# Side-chain swaps in a nanobody against an archaeal MoaD/ThiS family protein

The target is a MoaD/ThiS family protein from Archaea.

Target sequence: MLAKEDLSLRVKVRVFARLRELLKNREIEVEMGDGATVKDLLSILVEKYGEELREYLFLKDGSLKDHFVIYINGVSLNEAGGVHGILRNGDIVAILPPISGG

Starting nanobody, numbered sequentially along the chain: QVQLVESGGGLVQAEGSLRLSCLVSGDIGYIFSMGWYRQAPGKQREFVARIIGSNFIQYADSVRGRFTISKDNSKKTLYLQMGSLQPEDTAVYYCRLLSDGEYWGQGTQVTVSS

Here is the predicted structure of the unmutated complex.
């Protein structure tokens, strides 16, 4: 049978500062299918919140701006496998505001 | 530059099937979403189906169970398999790509006769 829209993963996304204003929430839940990655999560957010979110988070080439700190269950995005890392049911993704300094 | 070219439209009898293709060419940025929309004469363009990210698929209620969206990343092609077609599916079908911007094809006509 063809792919179903059954969603087996539920992930919480915690946002801060300007992202809270863009999403009009401090926390949202995102439902996704099996095997969903961090890239899939971010793509869902971009589709839902549009160009303003895309321009806030991403460079023109589609890479994440390097000022943001993203954590998956308290582990930095890089240590969690980057944007291709696999999400699990119940994961908490925190997107923190840009950090000054470099 | 990014270009989207739809193909596979045509005239088909009710209950028939068609497969639409959308070939993506050019220097494509990060792909957030790819999808199909349609516009019947005198109506607003409406959502049909989309793939968000790698595998999150959504369908409009009017096509759920009859249409299947898929993609082939190696061929840079988005597909829409349309089954159990009805006259109300008659429309111009447009491919949409969301990447470093929003891109649309010129559309392909689907006409379903009773």
């Amino acid at each position: 049978m063809l792919a179903k829209e059954d969603l087996s993963l539920r992930v919480k996304v915690r946002v801060f500062a300007r992202l809270r204003e863009l999403l009009k929430n401090r926390e949202i839940e995102v439902e996704m299918g099996d095997g969903a990655t961090v890239k899939d999560l971010l793509s869902i957010l971009v589709e839902k919140y549009g160009e303003e979110l895309r321009e806030y988070l991403f460079l023109k080439d589609g890479s994440l701006k390097d000022h943001f700190v993203i954590y998956i269950n308290g582990v930095s995005l890089n240590e969690a496998g980057g944007v291709h890392g696999i999400l699990r049911n119940g994961d908490i993704v925190a997107i923190l505001p840009p950090i000054s300094g470099g | 530059q990014v270009q989207l070219v739809e193909s596979g439209g045509g005239l088909v009898q009710a209950e028939g099937s068609l497969r639409l293709s959308c070939l993506v060419s050019g220097d494509i940025g990060y792909i957030f979403s790819m999808g199909w929309y349609r516009q019947a004469p005198g109506k607003q363009r409406e959502f049909v189906a989309r793939i968000i990210g790698s595998n999150f698929i959504q369908y409009a209620d009017s096509v759920r169970g009859r249409f299947t969206i898929s993609k082939d990343n190696s061929k840079k092609t988005l597909y829409l398999q349309m089954g159990s077609l009805q006259p109300e599916d008659t429309a111009v079908y447009y491919c949409r790509l969301l990447s470093d911007g929003e891109y649309w094809g010129q559309g392909t006509q689907v006409t379903v006769s009773s």

All structures and binding outcomes here come from computation rather than experiment.

## Round 1: Phe56 to Leu, Gln58 to Glu

Both swaps lie in the nanobody's CDR2 loop, where Phe56 rests against target Leu7 and Ile44 and Gln58 has no steady partner. The pair is predicted to weaken binding greatly, so the starting design remains the parent. No reliable complex emerges to show which swap is responsible.

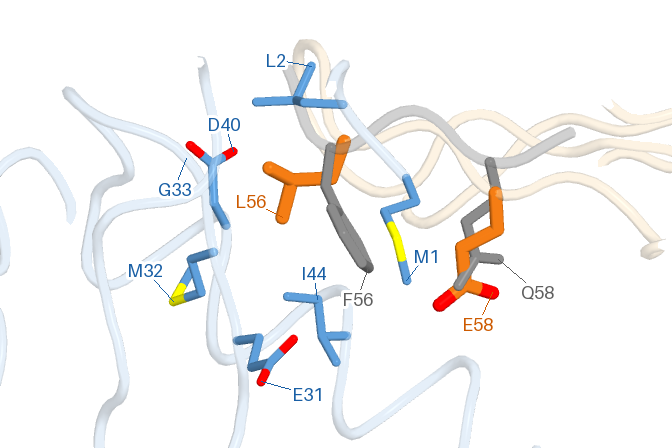
Phe56 to Leu and Gln58 to Glu near target Leu2, Asp40 and Ile44, with old side chains gray, new ones orange and target residues blue. Here and below, any dashes link polar atoms that lie close in one sampled model; only those that persist from model to model count as bonds in the text.

## Round 2: Ser33 to Gly, Gln58 to Lys

Ser33, in CDR1, grazes target Glu47, while Gln58 makes no consistent contact. This variant is expected to be a much weaker binder and is dropped. Its placement is uncertain, though glycine may loosen the loop.

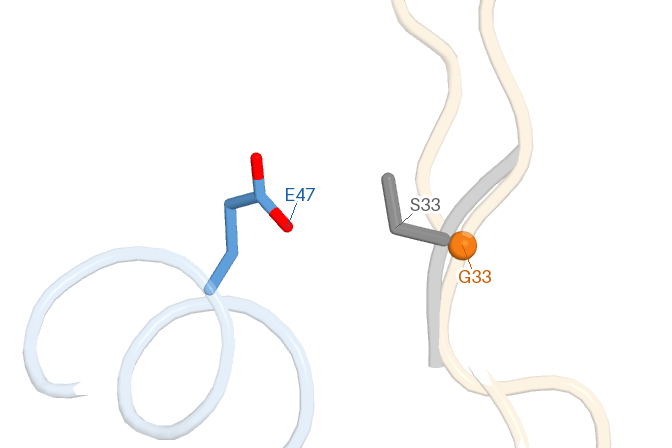
Ser33 to Gly by target Glu47, superimposed on the parent's pose.

## Round 3: Ile57 to Leu, Ser99 to Ala

Ile57 in CDR2 has no regular partner, and Ser99 in CDR3 brushes target Arg54. Predicted binding is essentially unchanged, and the parent stays. Leu57 meets target Leu2 to no evident benefit, while Ala99 remains at the fringe of Arg54.

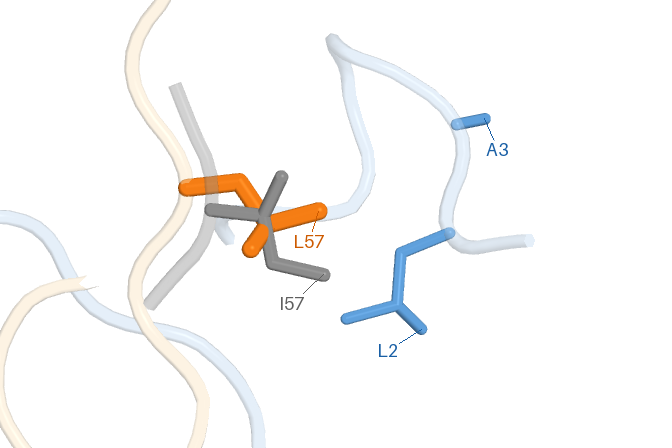
Ile57 to Leu beside target Leu2 and Ala3.

## Round 4: Ile31 to Gln, Phe32 to Thr

In CDR1, Ile31 lacks a steady contact, whereas Phe32 lies against target Ser43, Val46, Arg54 and Phe58. The swaps are predicted to diminish binding sharply and are discarded. No dependable pose results; threonine may be too small to cover that largely nonpolar patch.

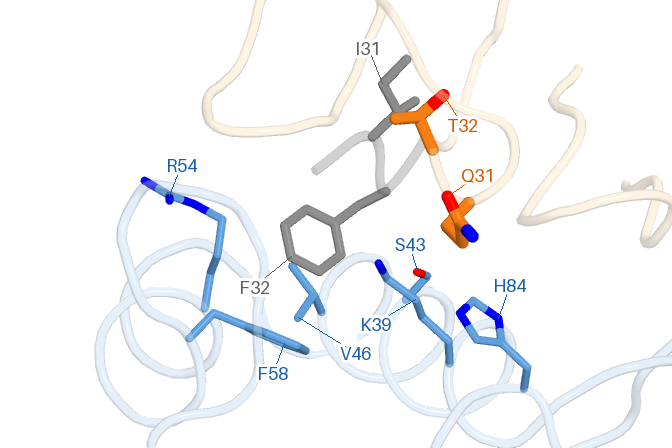
Phe32 to Thr and Ile31 to Gln near target Lys39, Val46 and Phe58.

## Round 5: Phe32 to Trp, Gly101 to Arg

Phe32 occupies that same patch, and Gly101 in CDR3 skims target Arg54. Together the swaps are predicted to boost binding, and this becomes the parent. Trp32 keeps the old contacts and adds target Leu42 and Gly62, while nanobody Tyr30 gains target Asp61. Arg101 stays peripheral, so the larger ring is the likelier cause, though it is not tested alone.

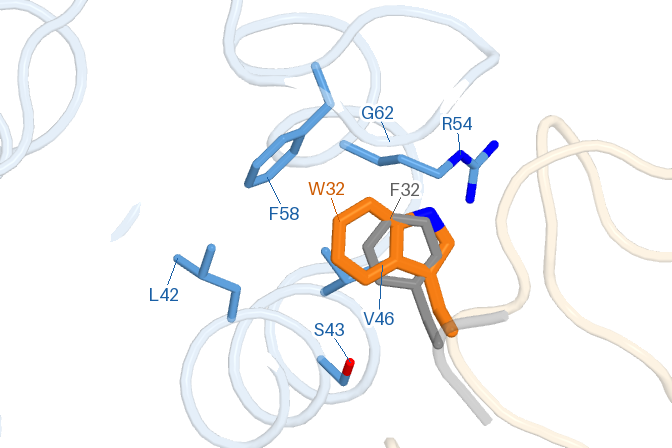
Phe32 to Trp among target Leu42, Val46, Phe58 and Gly62.

## Round 6: Tyr30 to Ser, Ser33 to Phe

Tyr30 in CDR1 leans on target Lys39, Asp61 and Gly62, and Ser33 now hydrogen-bonds to target Glu47. The variant is predicted to bind far worse and is set aside. It docks differently, with Ser30 grazing target Arg14 and Arg26 and Phe33 against target Asn73 and Gly74. Lost tyrosine packing or crowding at Glu47 could explain the move.

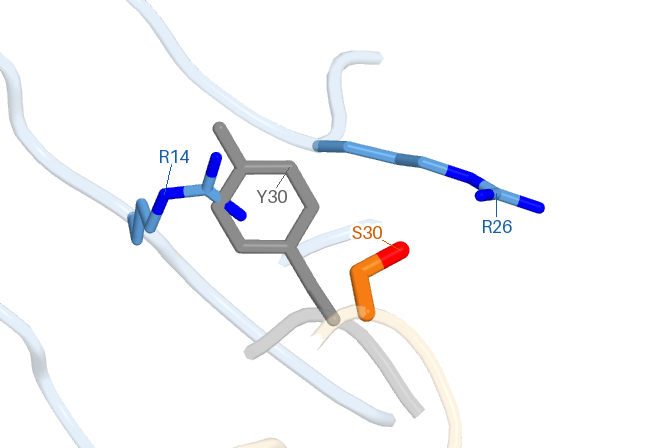
Tyr30 to Ser near target Arg14 and Arg26, with the parent superimposed on the new pose.

## Round 7: Ser99 to Gly, Arg101 to His

Both CDR3 residues only brush target Arg54. Changing them is predicted to weaken binding severely, so the parent stands. The complex is poorly defined, and such slight contacts do not explain the loss.

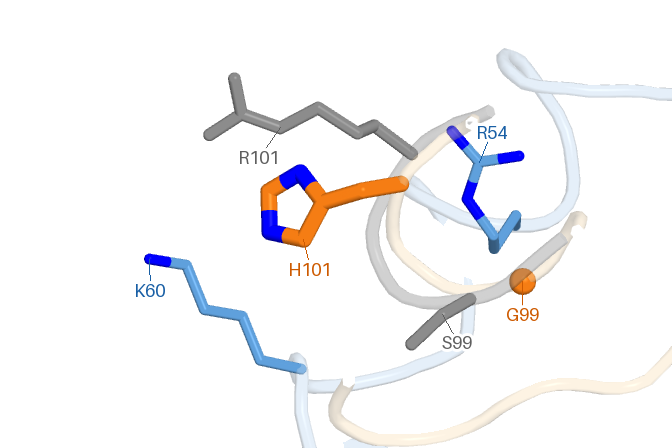
Ser99 to Gly and Arg101 to His near target Arg54 and Lys60, overlaid on the parent's pose.

## Round 8: Tyr30 to Thr, Ser99 to Glu

Tyr30 covers target Lys39, Asp61 and Gly62, while Ser99 skims target Arg54. A much weaker binder is expected, and neither swap is kept. No trustworthy pose appears, but threonine probably cannot match the ring's reach.

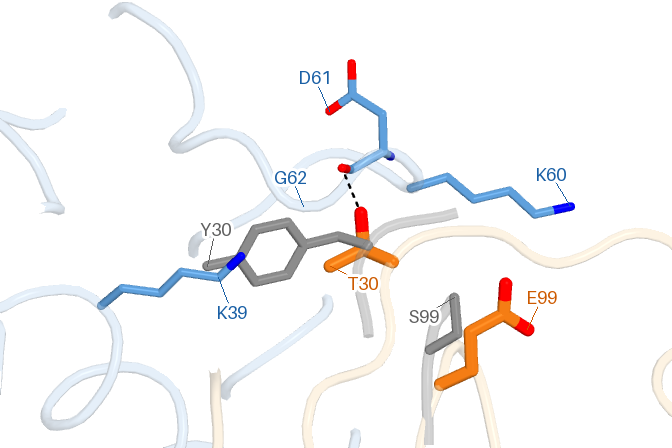
Tyr30 to Thr and Ser99 to Glu near target Lys39, Asp61 and Gly62.

## Round 9: Ser54 to Leu, Leu98 to Tyr

The backbone of Ser54 in CDR2 hydrogen-bonds to target Asp40, and Leu98 in CDR3 presses against target Glu47. The pair is predicted to diminish binding markedly and is dropped. Leu54 retains the backbone bond, while Tyr98 trades Glu47 for target Val46 and Arg54 and hydrogen-bonds to target Glu51. New contacts need not help: leaving Glu47, or placing leucine in polar surroundings, may cost more.

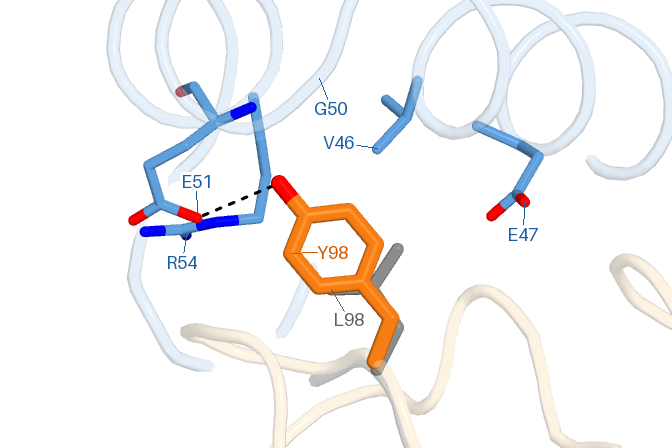
Leu98 to Tyr among target Val46, Glu47, Glu51 and Arg54.

## Round 10: Tyr30 to Asp, Trp32 to Asp

These CDR1 rings span the target from Lys39 and Val46 to Phe58 and Asp61. The variant is predicted to bind much worse, leaving the parent in place. It has no settled pose, plausibly because short, charged side chains replace broad packing surfaces.

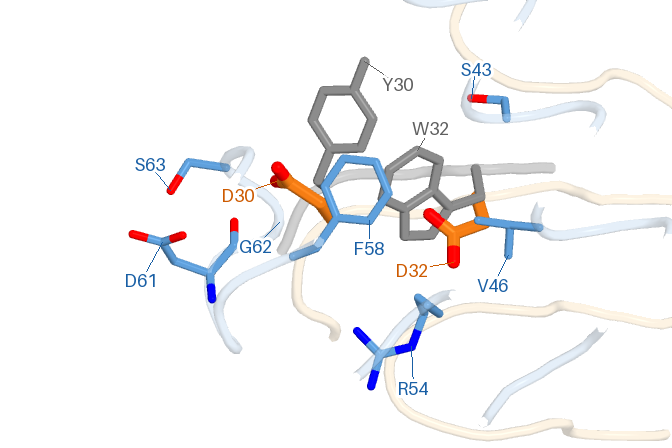
Trp32 to Asp and Tyr30 to Asp near target Val46, Phe58 and Asp61.

## Round 11: Ser54 to Glu, Phe56 to Thr

Ser54 holds target Asp40 through its backbone, and Phe56 contacts target Leu7 and Ile44. The swaps are predicted to strengthen binding, and both pass into the new parent.

Glu54 keeps the backbone bond, hydrogen-bonds to target Thr37 and His84, and lies along target Lys39. Thr56 bonds to Asp40 through both side chain and backbone, and nanobody Asn55 gains bonds to Asp40 and the backbone of target Gly35. This polar network apparently outweighs the like charges of Glu54 and Asp40, as well as the packing that nanobody Arg50 and Ile52 lose against target Glu47.

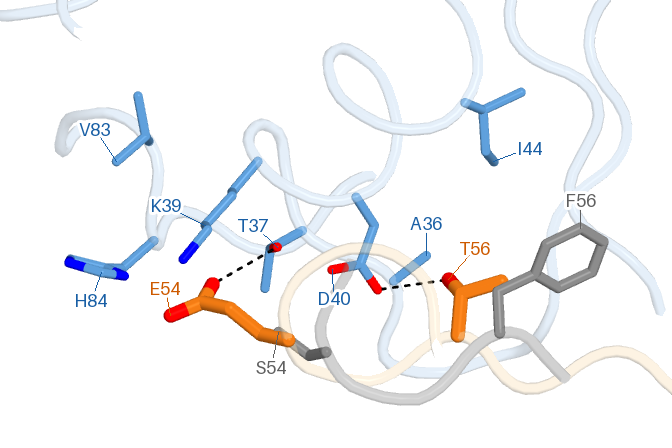
Ser54 to Glu and Phe56 to Thr around target Thr37, Asp40 and His84.

## Round 12: Gly53 to Pro, Leu98 to Ile

Gly53 in CDR2 lightly touches target Lys39, Asp40 and Ser43, and Leu98 rests on target Glu47. This is expected to be a far weaker binder and is not kept. The pose is unresolved; proline may distort the backbone that bonds to Asp40.

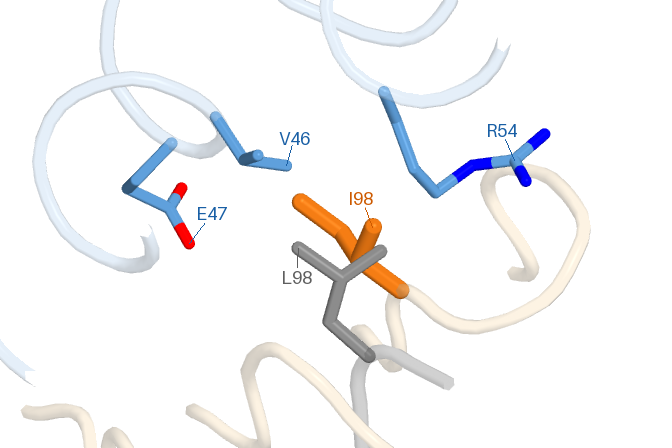
Leu98 to Ile near target Val46, Glu47 and Arg54.

## Round 13: Trp32 to Leu, Gly53 to Gln

Trp32 covers the patch around target Val46 and Phe58, while Gly53 sits close to target Asp40. The swaps are predicted to weaken binding greatly, and the parent holds. With no firm pose, one can only infer that leucine underfills the patch or glutamine lacks room.

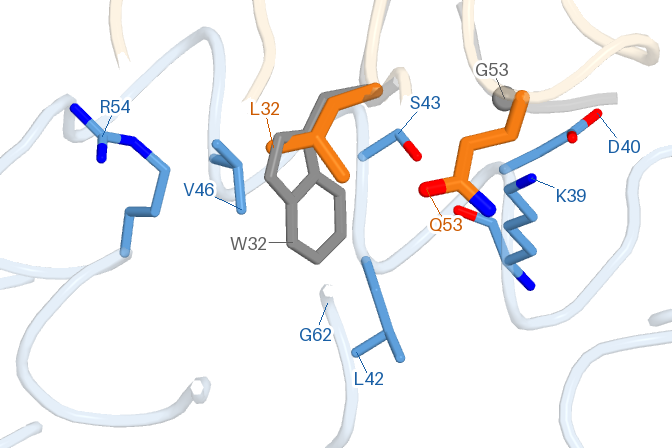
Trp32 to Leu and Gly53 to Gln near target Asp40, Ser43 and Val46, overlaid on the parent's pose.

## Round 14: Ser33 to Arg, Arg101 to Trp

Ser33 hydrogen-bonds to target Glu47, and Arg101 grazes target Arg54. The variant is predicted to bind far worse and is discarded. No convincing complex forms. Arginine complements glutamate in charge but may be too long here.

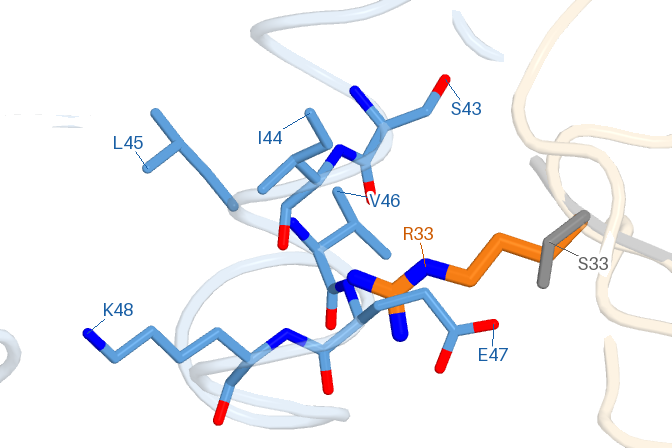
Ser33 to Arg by target Ile44 and Glu47, superimposed on the parent's pose.

## Round 15: Arg96 to Asn, Asp100 to Ser

In CDR3, Arg96 forms a salt bridge with target Glu47, and the backbone of Asp100 bonds to target Arg54. Replacing them is predicted to diminish binding steeply, so both stay. The pose is uncertain, but neutral asparagine cannot preserve the salt bridge, a likely cost.

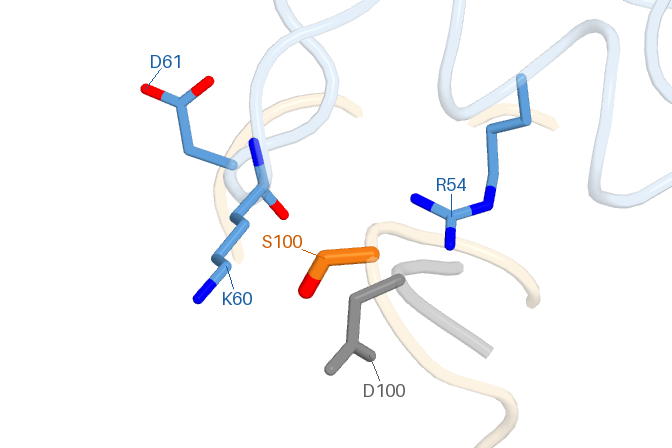
Asp100 to Ser near target Arg54, Lys60 and Asp61.

## Round 16: Gly29 to Asn, Tyr59 to Arg

Neither Gly29 in CDR1 nor Tyr59 in CDR2 has a steady partner. The result is expected to be a stronger binder and becomes the parent.

Arg59 forms a salt bridge with target Asp6, and its backbone bonds to both Asp6 and the backbone of target Ala3. Nanobody Phe47, in the framework, meets target Leu2, while nanobody Tyr30 shifts from target Lys39 to Lys60. Asn29 makes no steady contact, so the gain probably comes from engaging the target's N-terminal segment, although the swaps are not separated.

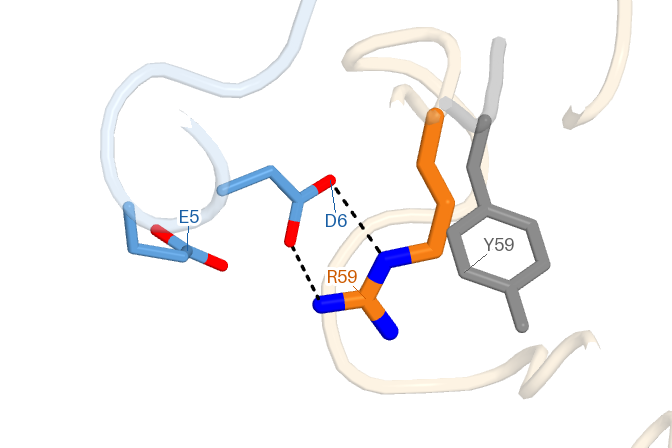
Tyr59 to Arg beside target Glu5 and Asp6.

## Round 17: Ser33 to Phe, Thr56 to Arg

Ser33 bonds to target Glu47, while Thr56 touches target Met32 and bonds to target Asp40 and the Gly33 backbone. The pair is predicted to weaken binding drastically and is dropped. The nanobody relocates: Phe33 again meets target Asn73 and Gly74, and Arg56 bonds to the target's Gly90 backbone and forms a salt bridge with its Asp91. Phe33 is common to both relocations, suggesting it fits the original site poorly.

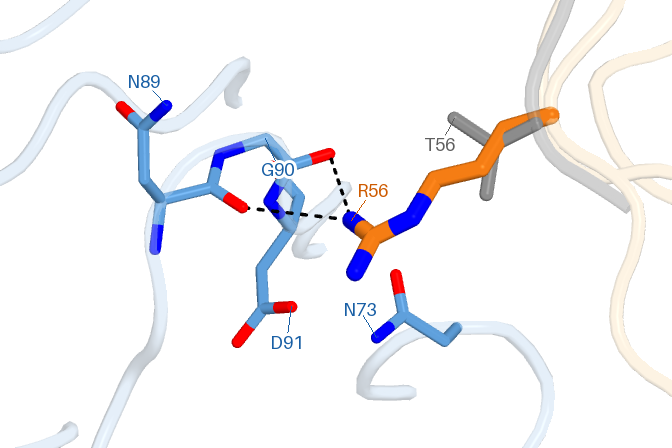
Thr56 to Arg near target Gly90 and Asp91, with the parent superimposed on the new pose.

## Round 18: Ile31 to Val, Ser33 to Arg

Ile31 now brushes target Lys39, and Ser33 still bonds to target Glu47. The variant is predicted to bind much worse, and the parent remains. Arg33 again accompanies an unresolved pose, this time with a mild partner swap, which points to limited room.

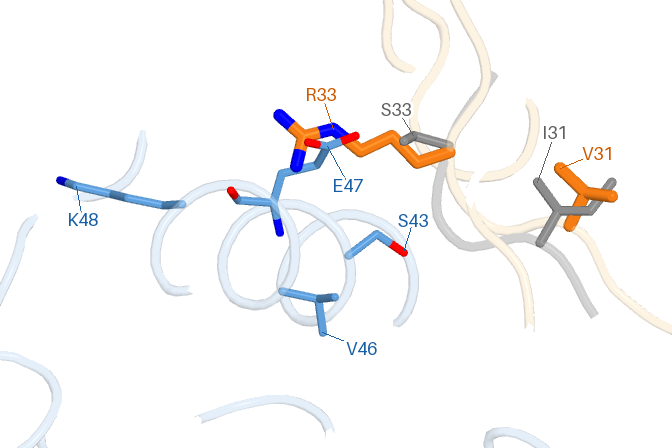
Ser33 to Arg and Ile31 to Val near target Ser43 and Glu47, overlaid on the parent's pose.

## The final design

The best design, from round 16, carries Gly29 to Asn, Phe32 to Trp, Ser54 to Glu, Phe56 to Thr, Tyr59 to Arg and Gly101 to Arg. It is predicted to bind far better than the start, with a confidently modelled interface.

Final sequence: QVQLVESGGGLVQAEGSLRLSCLVSGDINYIWSMGWYRQAPGKQREFVARIIGENTIQRADSVRGRFTISKDNSKKTLYLQMGSLQPEDTAVYYCRLLSDREYWGQGTQVTVSS

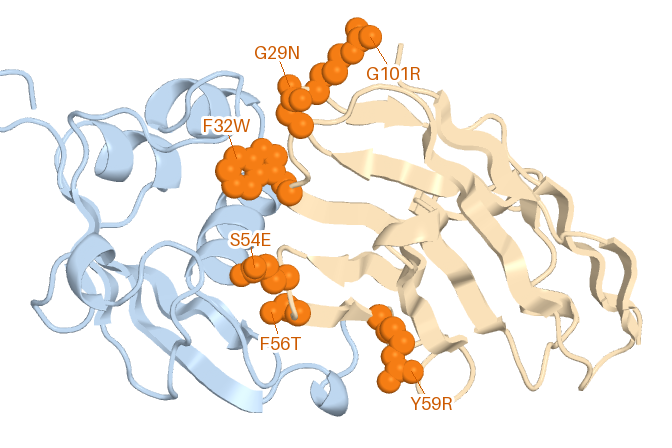
The final complex, with the target pale blue, the nanobody pale orange and side chains that differ from the start as orange spheres.

## What this target wants

The predictions favor aromatic rings in CDR1: Trp32 over target Leu42, Val46 and Phe58, and Tyr30 along the target's Lys60 to Gly62 loop. Target Glu47 is best served by salt bridges from nanobody Arg50 and Arg96, a hydrogen bond from small Ser33 and packing from Leu98.

In CDR2, they favor nonpolar Ile52 against target Ile44, Gly53 left small, and polar Glu54, Asn55 and Thr56 around target Thr37, Asp40 and His84. Nanobody Arg59 and framework Arg64 supply positive charges for target Asp6 and Glu5.

The changes to avoid appear to be shrinking nanobody positions 30 or 32, enlarging 33 or 53, and removing the charge at 96. Because every swap came in a pair, these single-position preferences remain inferences.